# Designing a minibinder for a Streptobacillus peptidoglycan peptidase

The target is a peptidoglycan peptidase from Streptobacillus.

Target sequence: MKKILLMVTMFFSFNVYSYNFDNYHWYTFKHVSKNIPKLKPFDIIVLSKGSDITQQFGHLFILNRDKKLVEIKGLEDYFSDNPIYSFSHIENRKISVLRYKKMTSELEDEIDRILPKYYNKKYNIFVGNDPDNLYAYCSNFVFNIFLEASRNLNIDEIELVKNKYPILPFNFLDSKELENIYLGEE

Starting binder sequence: DELEEFLDRAEDKLEALLRSKVGPENFEERAIAYLSSEEGQEELIEFLQKMHEQYQKFENGEEPDFN

Here is the predicted structure of the unmutated complex.
């Protein structure tokens, strides 16, 4: 149990030294929860690393239609959705909001339609980026959602990041397909 | 069962790798420090890529190689 968890929790520290985090807008969960009207469904939320041993890497959420945070944390957990304010007690990690630049209502509706099947997927760090896989991990599930939705709509495939394996949460910060959303000064 | 066995063997390999880098003393603390370093992050990515290849064999019914 703990040894599997240790392996998984150490995964996403890569790129800390490759990114200038000052180039992005970082906010507490509390601040973001007070600015929900500035958010849109399916915004992508990047979580900074924390001080705890299990937090030495980034993490990724996507907002669902109701602007709740959808995530899968690791082995033994399932996908869950929770309101942003339920994370307001977290002070040592900040989040950055990213938005797909070419979002349309048709794409929103398709993402909304496919998202529930992800609630049935299980965590597996070793899988590829195949939306039909029964498994996903904390960052590639967001990649897979946009890829699948674009395929289903018969439009140009959306690849949010160019990385193949592993996809890391911080790779999304550098995506040319996403814009970083300003939520005012904290 | 079979997935859990794959994960256990992959974890054993990762632990062995980390112990070879930081030794036995204060392993948990030193392993975390190593993985937070640039060298440790590169090693972790290489390890994950190797296990990803073996997982693809496992998915196709082939015997994975953890050596």
């Amino acid at each position: 149990m703990k040894k599997i968890l240790l392996m998984v929790t150490m995964f996403f520290s890569f790129n800390v030294y490759s990114y200038n985090f000052d180039n992005y807008h970082w906010y507490t969960f509390k601040h973001v929860s007070k600015n929900i009207p500035k958010l849109k469904p399916f915004d992508i939320i990047v979580l900074s690393k924390g001080s705890d041993i299990t937090q030495q890497f980034g993490h990724l959420f996507i907002l669902n239609r109701d602007k709740k945070l959808v995530e899968i944390k690791g082995l033994e957990d399932y996908f869950s959705d929770n309101p942003i304010y339920s994370f307001s007690h977290i002070e040592n990690r900040k989040i950055s909001v990213l938005r797909y630049k070419k979002m349309t209502s048709e794409l929103e509706d398709e993402i909304d339609r496919i998202l529930p099947k992800y609630y049935n997927k299980k965590y597996n760090i070793f899988v590829g980026n195949d939306p039909d896989n029964l498994y996903a991990y904390c960052s590639n599930f967001v990649f897979n959602i946009f890829l699948e939705a674009s395929r289903n709509l018969n439009i140009d495939e959306i690849e949010l990041v160019k990385n193949k394996y592993p996809i890391l949460p911080f790779n999304f910060l550098d995506s040319k397909e996403l814009e970083n959303i300003y939520l005012g000064e904290e | 069962d079979e997935l859990e066995e794959f994960l256990d063997r992959a974890e054993d390999k990762l632990e062995a790798l980390l112990r070879s880098k930081v030794g036995p003393e204060n392993f948990e603390e030193r392993a975390i420090a190593y993985l937070s370093s640039e060298e440790g992050q590169e090693e972790l990515i290489e390890f994950l890529q190797k296990m990803h290849e073996q997982y693809q064999k496992f998915e196709n019914g082939e015997e994975p190689d953890f050596n």

All structures and binding effects here are computed rather than measured, and they may be mistaken.

## The target's N-terminus

Problem: The starting binder is our first reference. What does Glu11Leu, in its helix 1, do?

Solution: The design ranks worse. Glu11 rests against target Lys3 and Ile4 and hydrogen-bonds to their backbone, whereas leucine finds no lasting contact. Exposed backbone probably needs a polar partner here.

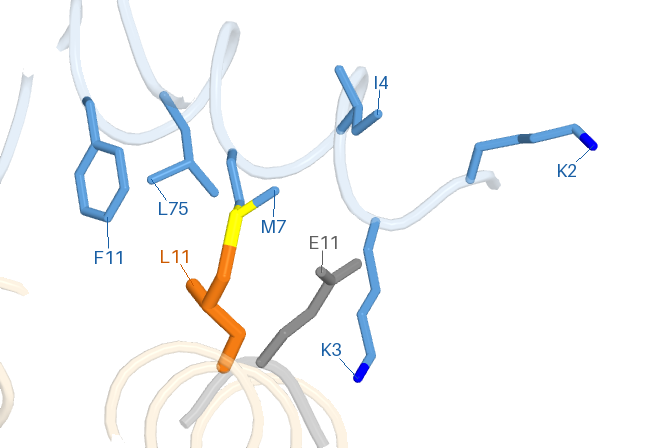
Glu11Leu near target Lys3 and Ile4, with the old side chain gray, the new one orange and target residues blue. Only one of the repeated predictions is pictured each time, with dashes for its possible hydrogen bonds; the text follows the consensus of the predictions, so the two can differ.

## Helix 3 and its neighbors

Problem: Ser37Met+Glu38Phe+Glu59Val puts hydrophobic residues in the binder's helix 3 and the loop before it. How does it fare?

Solution: It ranks far worse, and the binder can no longer be placed reliably. In the reference, Ser37 grazes target Tyr17, Glu38 lies against that ring, and Glu59 hydrogen-bonds to target Asn133. Valine's side chain cannot make that bond, but any of the mutations could be responsible.

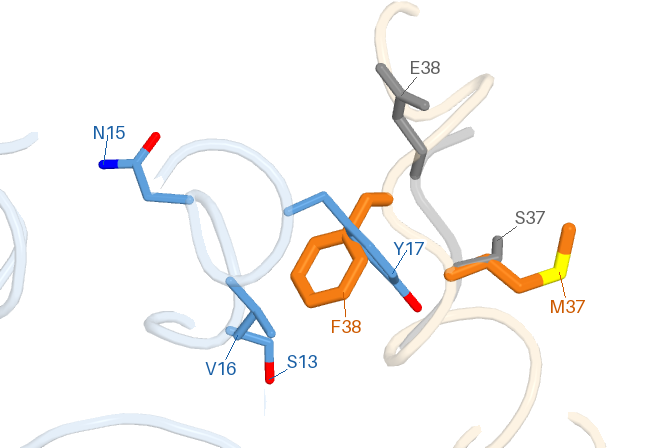
Ser37Met+Glu38Phe laid onto the reference pose, near target Asn15, Val16 and Tyr17.

Problem: What about Ser36Thr+Tyr55Leu+Glu59Lys, in binder helices 2 and 3?

Solution: Predicted affinity decreases sharply, leaving the binding mode uncertain. Ser36 normally bonds through its backbone to target Tyr17, and Glu59 bonds to target Asn133. Tyr55 hydrogen-bonds to target Asn124 while covering target Phe126 and Val127. Leucine has neither its ring nor its hydroxyl, a plausible part of the loss.

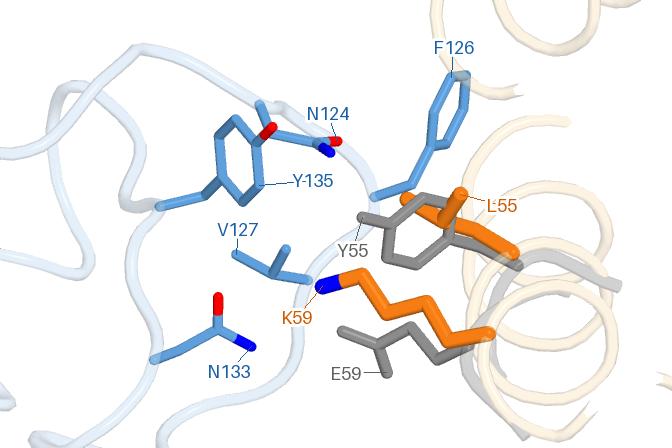
Tyr55Leu+Glu59Lys overlaid on the reference pose, with target Asn124, Phe126, Val127 and Asn133.

Problem: How does Gln41Leu, early in binder helix 3, compare?

Solution: It is strongly disfavored by the calculation. Gln41 fits against target Ser13, Phe14 and Tyr17 and hydrogen-bonds to the Phe14 backbone. With leucine, no dependable complex emerges. The two side chains are similar in size, so the polar tip seems to matter.

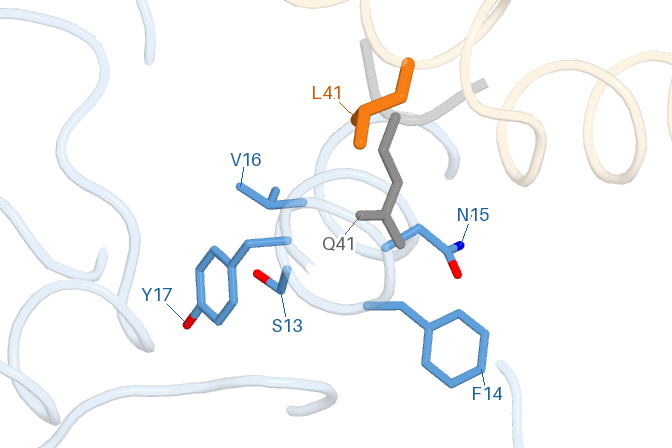
Gln41Leu beside target Ser13, Phe14 and Tyr17.

## Around target Phe126

Problem: Ile45Met+Phe47Tyr+His52Phe changes the middle of binder helix 3. What follows?

Solution: The design is predicted to bind far worse, and its placement is unresolved. Ile45 had contacted target Phe14, Pro166 and Leu168, while Phe47 had no regular partner. His52 had leaned on target Tyr165 and hydrogen-bonded to the backbone of target Phe126. Phenylalanine cannot supply that bond, though its effect is not isolated.

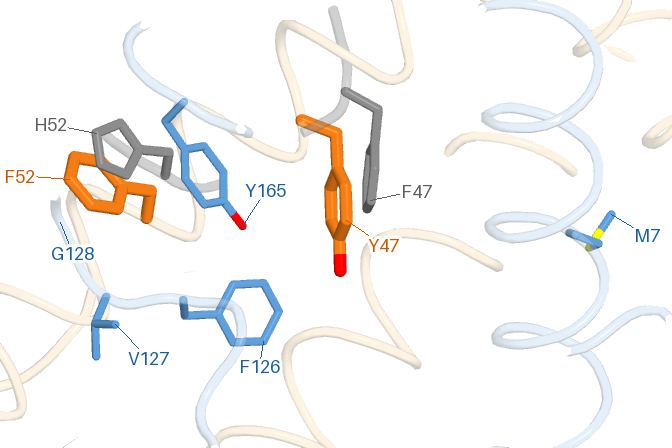
Phe47Tyr+His52Phe with target Met7, Phe126 and Tyr165.

Problem: What is the effect of Phe6Thr in binder helix 1?

Solution: This mutation is predicted to be highly damaging. Phe6 sits against target Phe126, and with threonine the model cannot settle on a pose. A small polar residue probably cannot replace the broad aromatic surface.

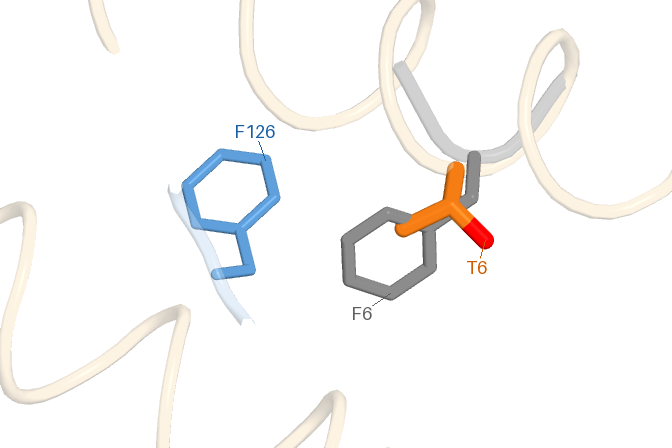
Phe6Thr next to target Phe126.

Problem: Where does Leu14Phe+His52Met+Tyr55Phe, spanning binder helices 1 and 3, rank?

Solution: It ranks far worse, with no trustworthy binding geometry. Leu14 has no consistent contact in the reference. The other mutations remove the groups through which His52 and Tyr55 hydrogen-bond to target Phe126 and Asn124, respectively. Hydrophobic bulk alone may be insufficient there, although the larger residue 14 could also interfere.

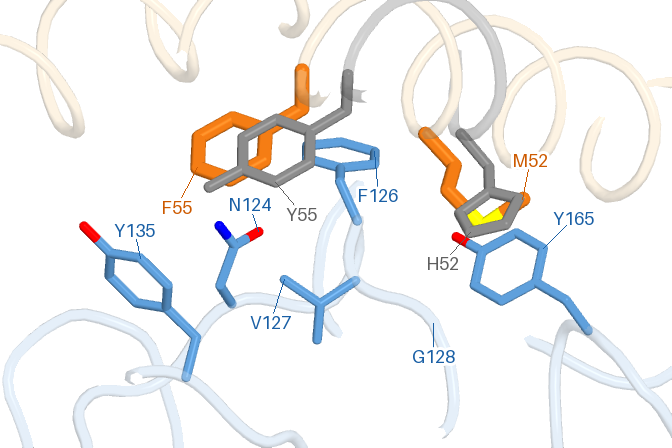
His52Met+Tyr55Phe near target Asn124, Phe126 and Tyr165.

## Helix 1 and the start of helix 3

Problem: Phe6Leu+Ser37Arg+Gln41Glu alters binder helices 1 and 3 and a loop. What is the result?

Solution: Predicted affinity decreases. Leu6 loses the contact with target Phe126, and Arg37 finds no stable partner. Glu41 only brushes target Ser13, Phe14 and Asn15, without glutamine's hydrogen bond. The bond from binder Ser36 to target Tyr17 also disappears, so there are several possible causes.

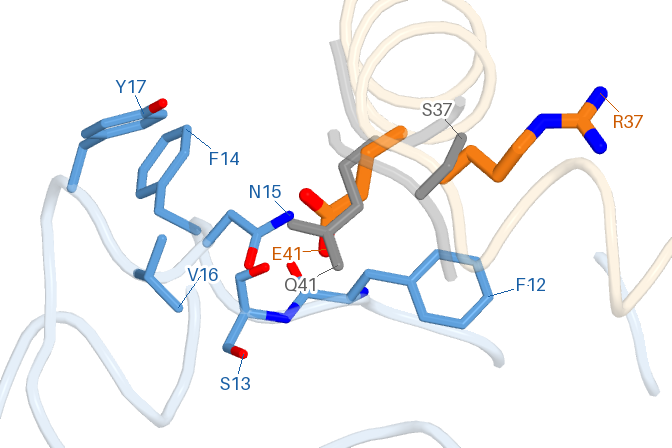
Ser37Arg+Gln41Glu beside target Ser13, Phe14, Asn15 and Tyr17.

Problem: How does the binder respond to Leu14Glu+Leu18Val+Glu42Phe, in helices 1 and 3?

Solution: It is predicted to bind worse. None of the original residues holds a persistent contact, nor do Val18 and Phe42. Glu14 reaches target Leu5 and Leu6 and bonds to the Leu6 backbone. However, the binder shifts, separating its Glu11 from target Ile4 and its Ile45 from target Pro166. These losses apparently outweigh the gain.

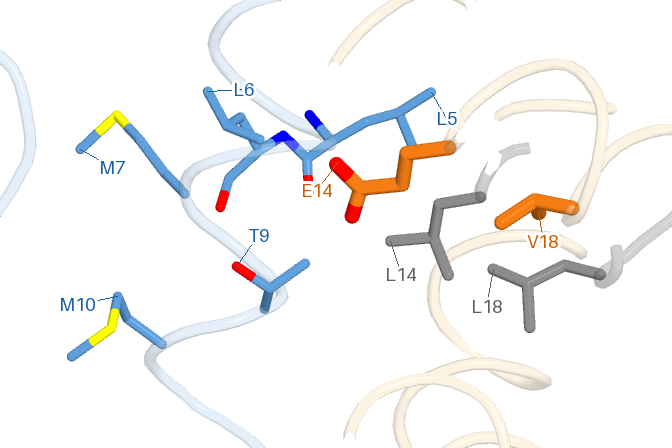
Leu14Glu+Leu18Val near target Leu5, Leu6 and Met7.

Problem: What does Leu7Phe+Glu38Pro+Gln41Glu do in the same two helices?

Solution: The design ranks better and becomes the reference. Phe7 keeps leucine's contacts with target Leu75 and Phe126 and adds target Asn124. Pro38 still meets target Tyr17, and proline often suits the start of a helix. Glu41 lies against target Phe14 and Asn15, its backbone partner switching from the former to the latter. Gln41Glu also appeared in a losing design, so no single mutation can take the credit.

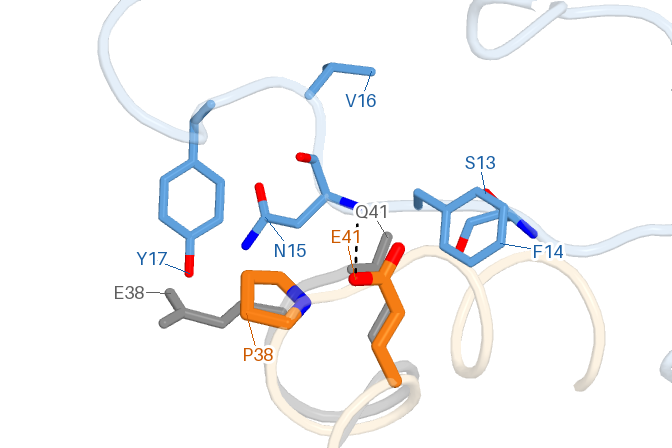
Glu38Pro+Gln41Glu with target Phe14, Asn15 and Tyr17.

Problem: Arg19Ala+Leu35Phe+Glu41Ser changes each helix of this new reference. Which way does the prediction move?

Solution: The calculation disfavors it. Ser41 gives up the contacts with target Phe14 and Asn15, probably because it is too short. Phe35 loses leucine's faint touch on target Val8, and binder position 19 engages the target neither before nor after. Binder Glu15 also parts from target Ile4.

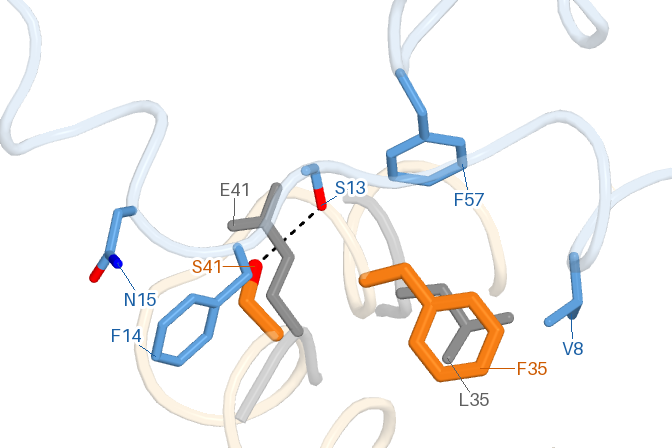
Leu35Phe+Glu41Ser near target Val8, Phe14 and Asn15.

Problem: Glu11Asp shortens an acidic side chain in binder helix 1. What happens?

Solution: Predicted affinity increases, and the mutation joins the reference. Glu11 was touching target Lys2 and Leu5 and bonding to the backbone of target Lys3 and Ile4. Asp11 bonds to the backbone of Ile4 and Leu5 instead, and adds packing against Ile4. Together with the leucine result, this suggests that a compact hydrogen-bond acceptor fits this stretch of the target.

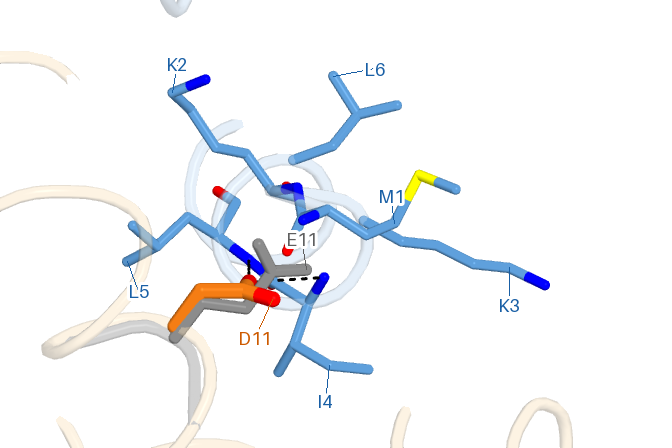
Glu11Asp among target Lys2, Lys3, Ile4 and Leu5.

## Helix 2, the following loop and helix 3

Problem: What comes of Ser37Thr in the binder's loop?

Solution: It is predicted to be tolerated, ranking about the same, and the reference keeps serine. Either residue only skims target Tyr17. Binder Glu41 gains a bond to the backbone of target Val16, and binder Gln49 gains contact with target Pro166, without a clear benefit.

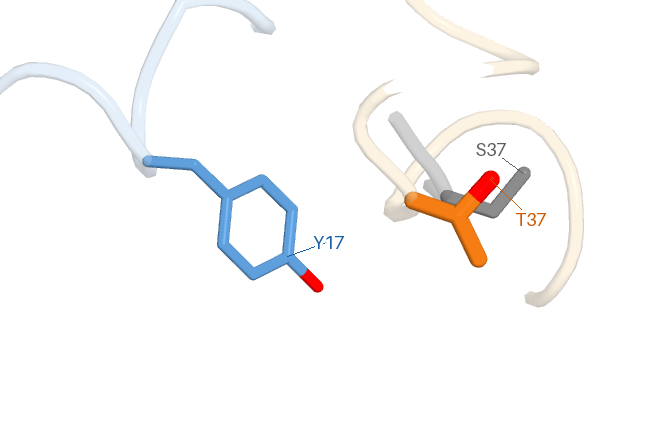
Ser37Thr beside target Tyr17.

Problem: How does Ile32Phe+Leu44Ile+Met51Gln, in binder helices 2 and 3, perform?

Solution: This design ranks worse. Residue 32 trades target Met7 for target Ile53, while residue 44 stays on target Val8 and residue 51 on target Phe126. Polar glutamine may suit that ring less than methionine does, but the contacts give no clear explanation.

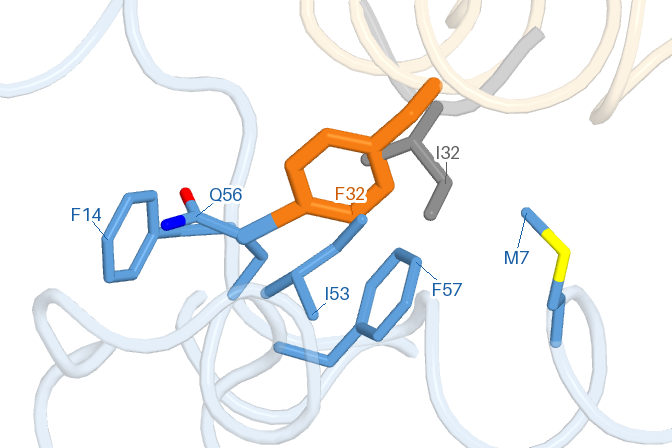
Ile32Phe with target Met7 and Ile53.

Problem: What does Pro38Val do at the start of binder helix 3?

Solution: The binder is predicted to bind worse. Both residues contact target Tyr17, so local packing does not explain the difference. Elsewhere, binder Glu4 loses its salt bridge to target Lys2. Proline's rigidity may help hold the binder in position.

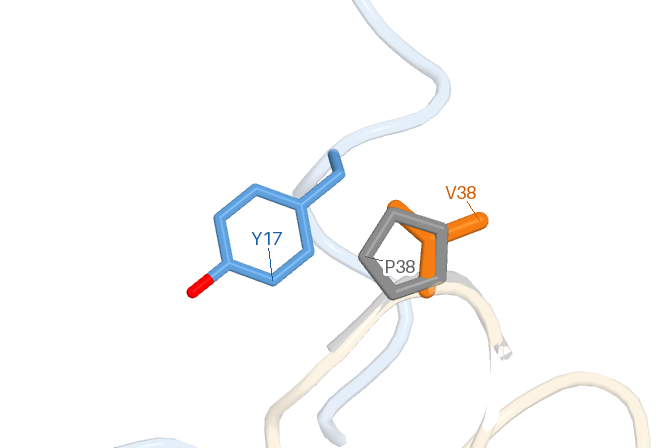
Pro38Val next to target Tyr17.

Problem: Leu48Phe enlarges a side chain midway along binder helix 3. How does it rank?

Solution: It ranks worse. Phe48 retains leucine's contacts with target Val8 and Tyr165 and adds target Phe12, Ile125 and Phe126. Binder Glu41 gains contact with target Phe14, but the salt bridge between binder Glu4 and target Lys2 is lost. The ring may disturb the overall fit even as it touches more surface.

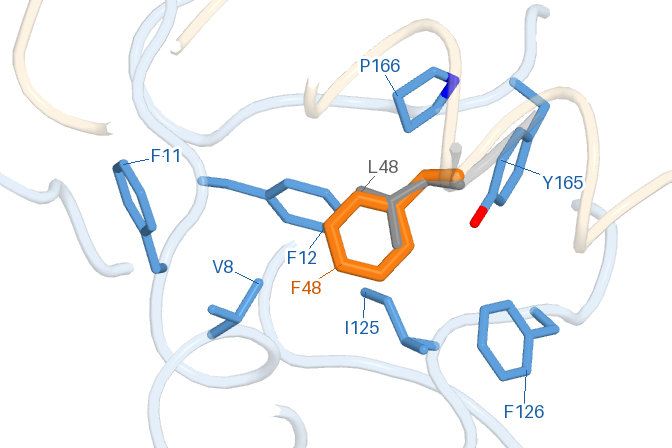
Leu48Phe among target Val8, Phe12, Ile125, Phe126 and Tyr165.

## The whole interface

The best design carries Leu7Phe+Glu11Asp+Glu38Pro+Gln41Glu. It ranks far better than the start, and its interface is predicted with confidence.

Final binder sequence: DELEEFFDRADDKLEALLRSKVGPENFEERAIAYLSSPEGEEELIEFLQKMHEQYQKFENGEEPDFN

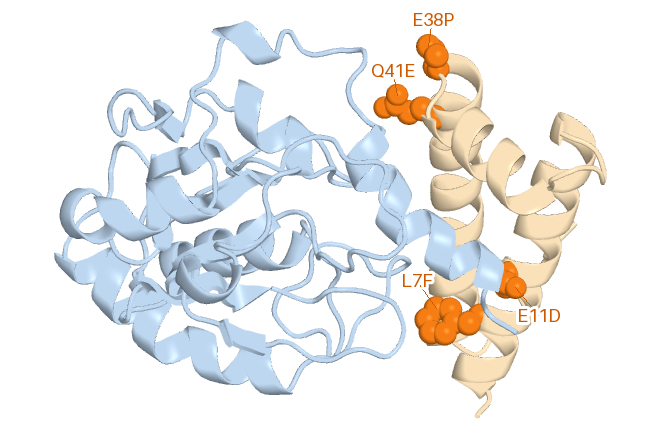
The final complex, with the target pale blue, the binder pale orange and the mutated side chains as orange spheres.

The predictions favor a nonpolar cover for target Phe126, formed by binder Phe6, Phe7, Ala10, Met51 and Tyr55, with the most direct evidence for Phe6. Nearby, binder His52, Tyr55 and Glu59 supply hydrogen bonds that appear worth keeping, although they were only changed in combinations. Binder Leu44, Ile45 and Leu48 provide aliphatic packing against target Val8, Tyr165 and Pro166.

Where the target exposes backbone, the calculation prefers polar binder residues of suitable reach: a short aspartate at position 11, and a longer glutamate or glutamine at 41. It also prefers proline to valine at 38, and the best model has binder Glu4, Asp8 and Glu28 pairing with target Lys2 and Lys3.

The predictions argue against replacing hydrogen-bonding side chains with hydrophobic ones, shrinking binder Phe6, or enlarging binder Leu48 to phenylalanine. Added contacts are no guarantee of a predicted gain when existing ones are lost along the way.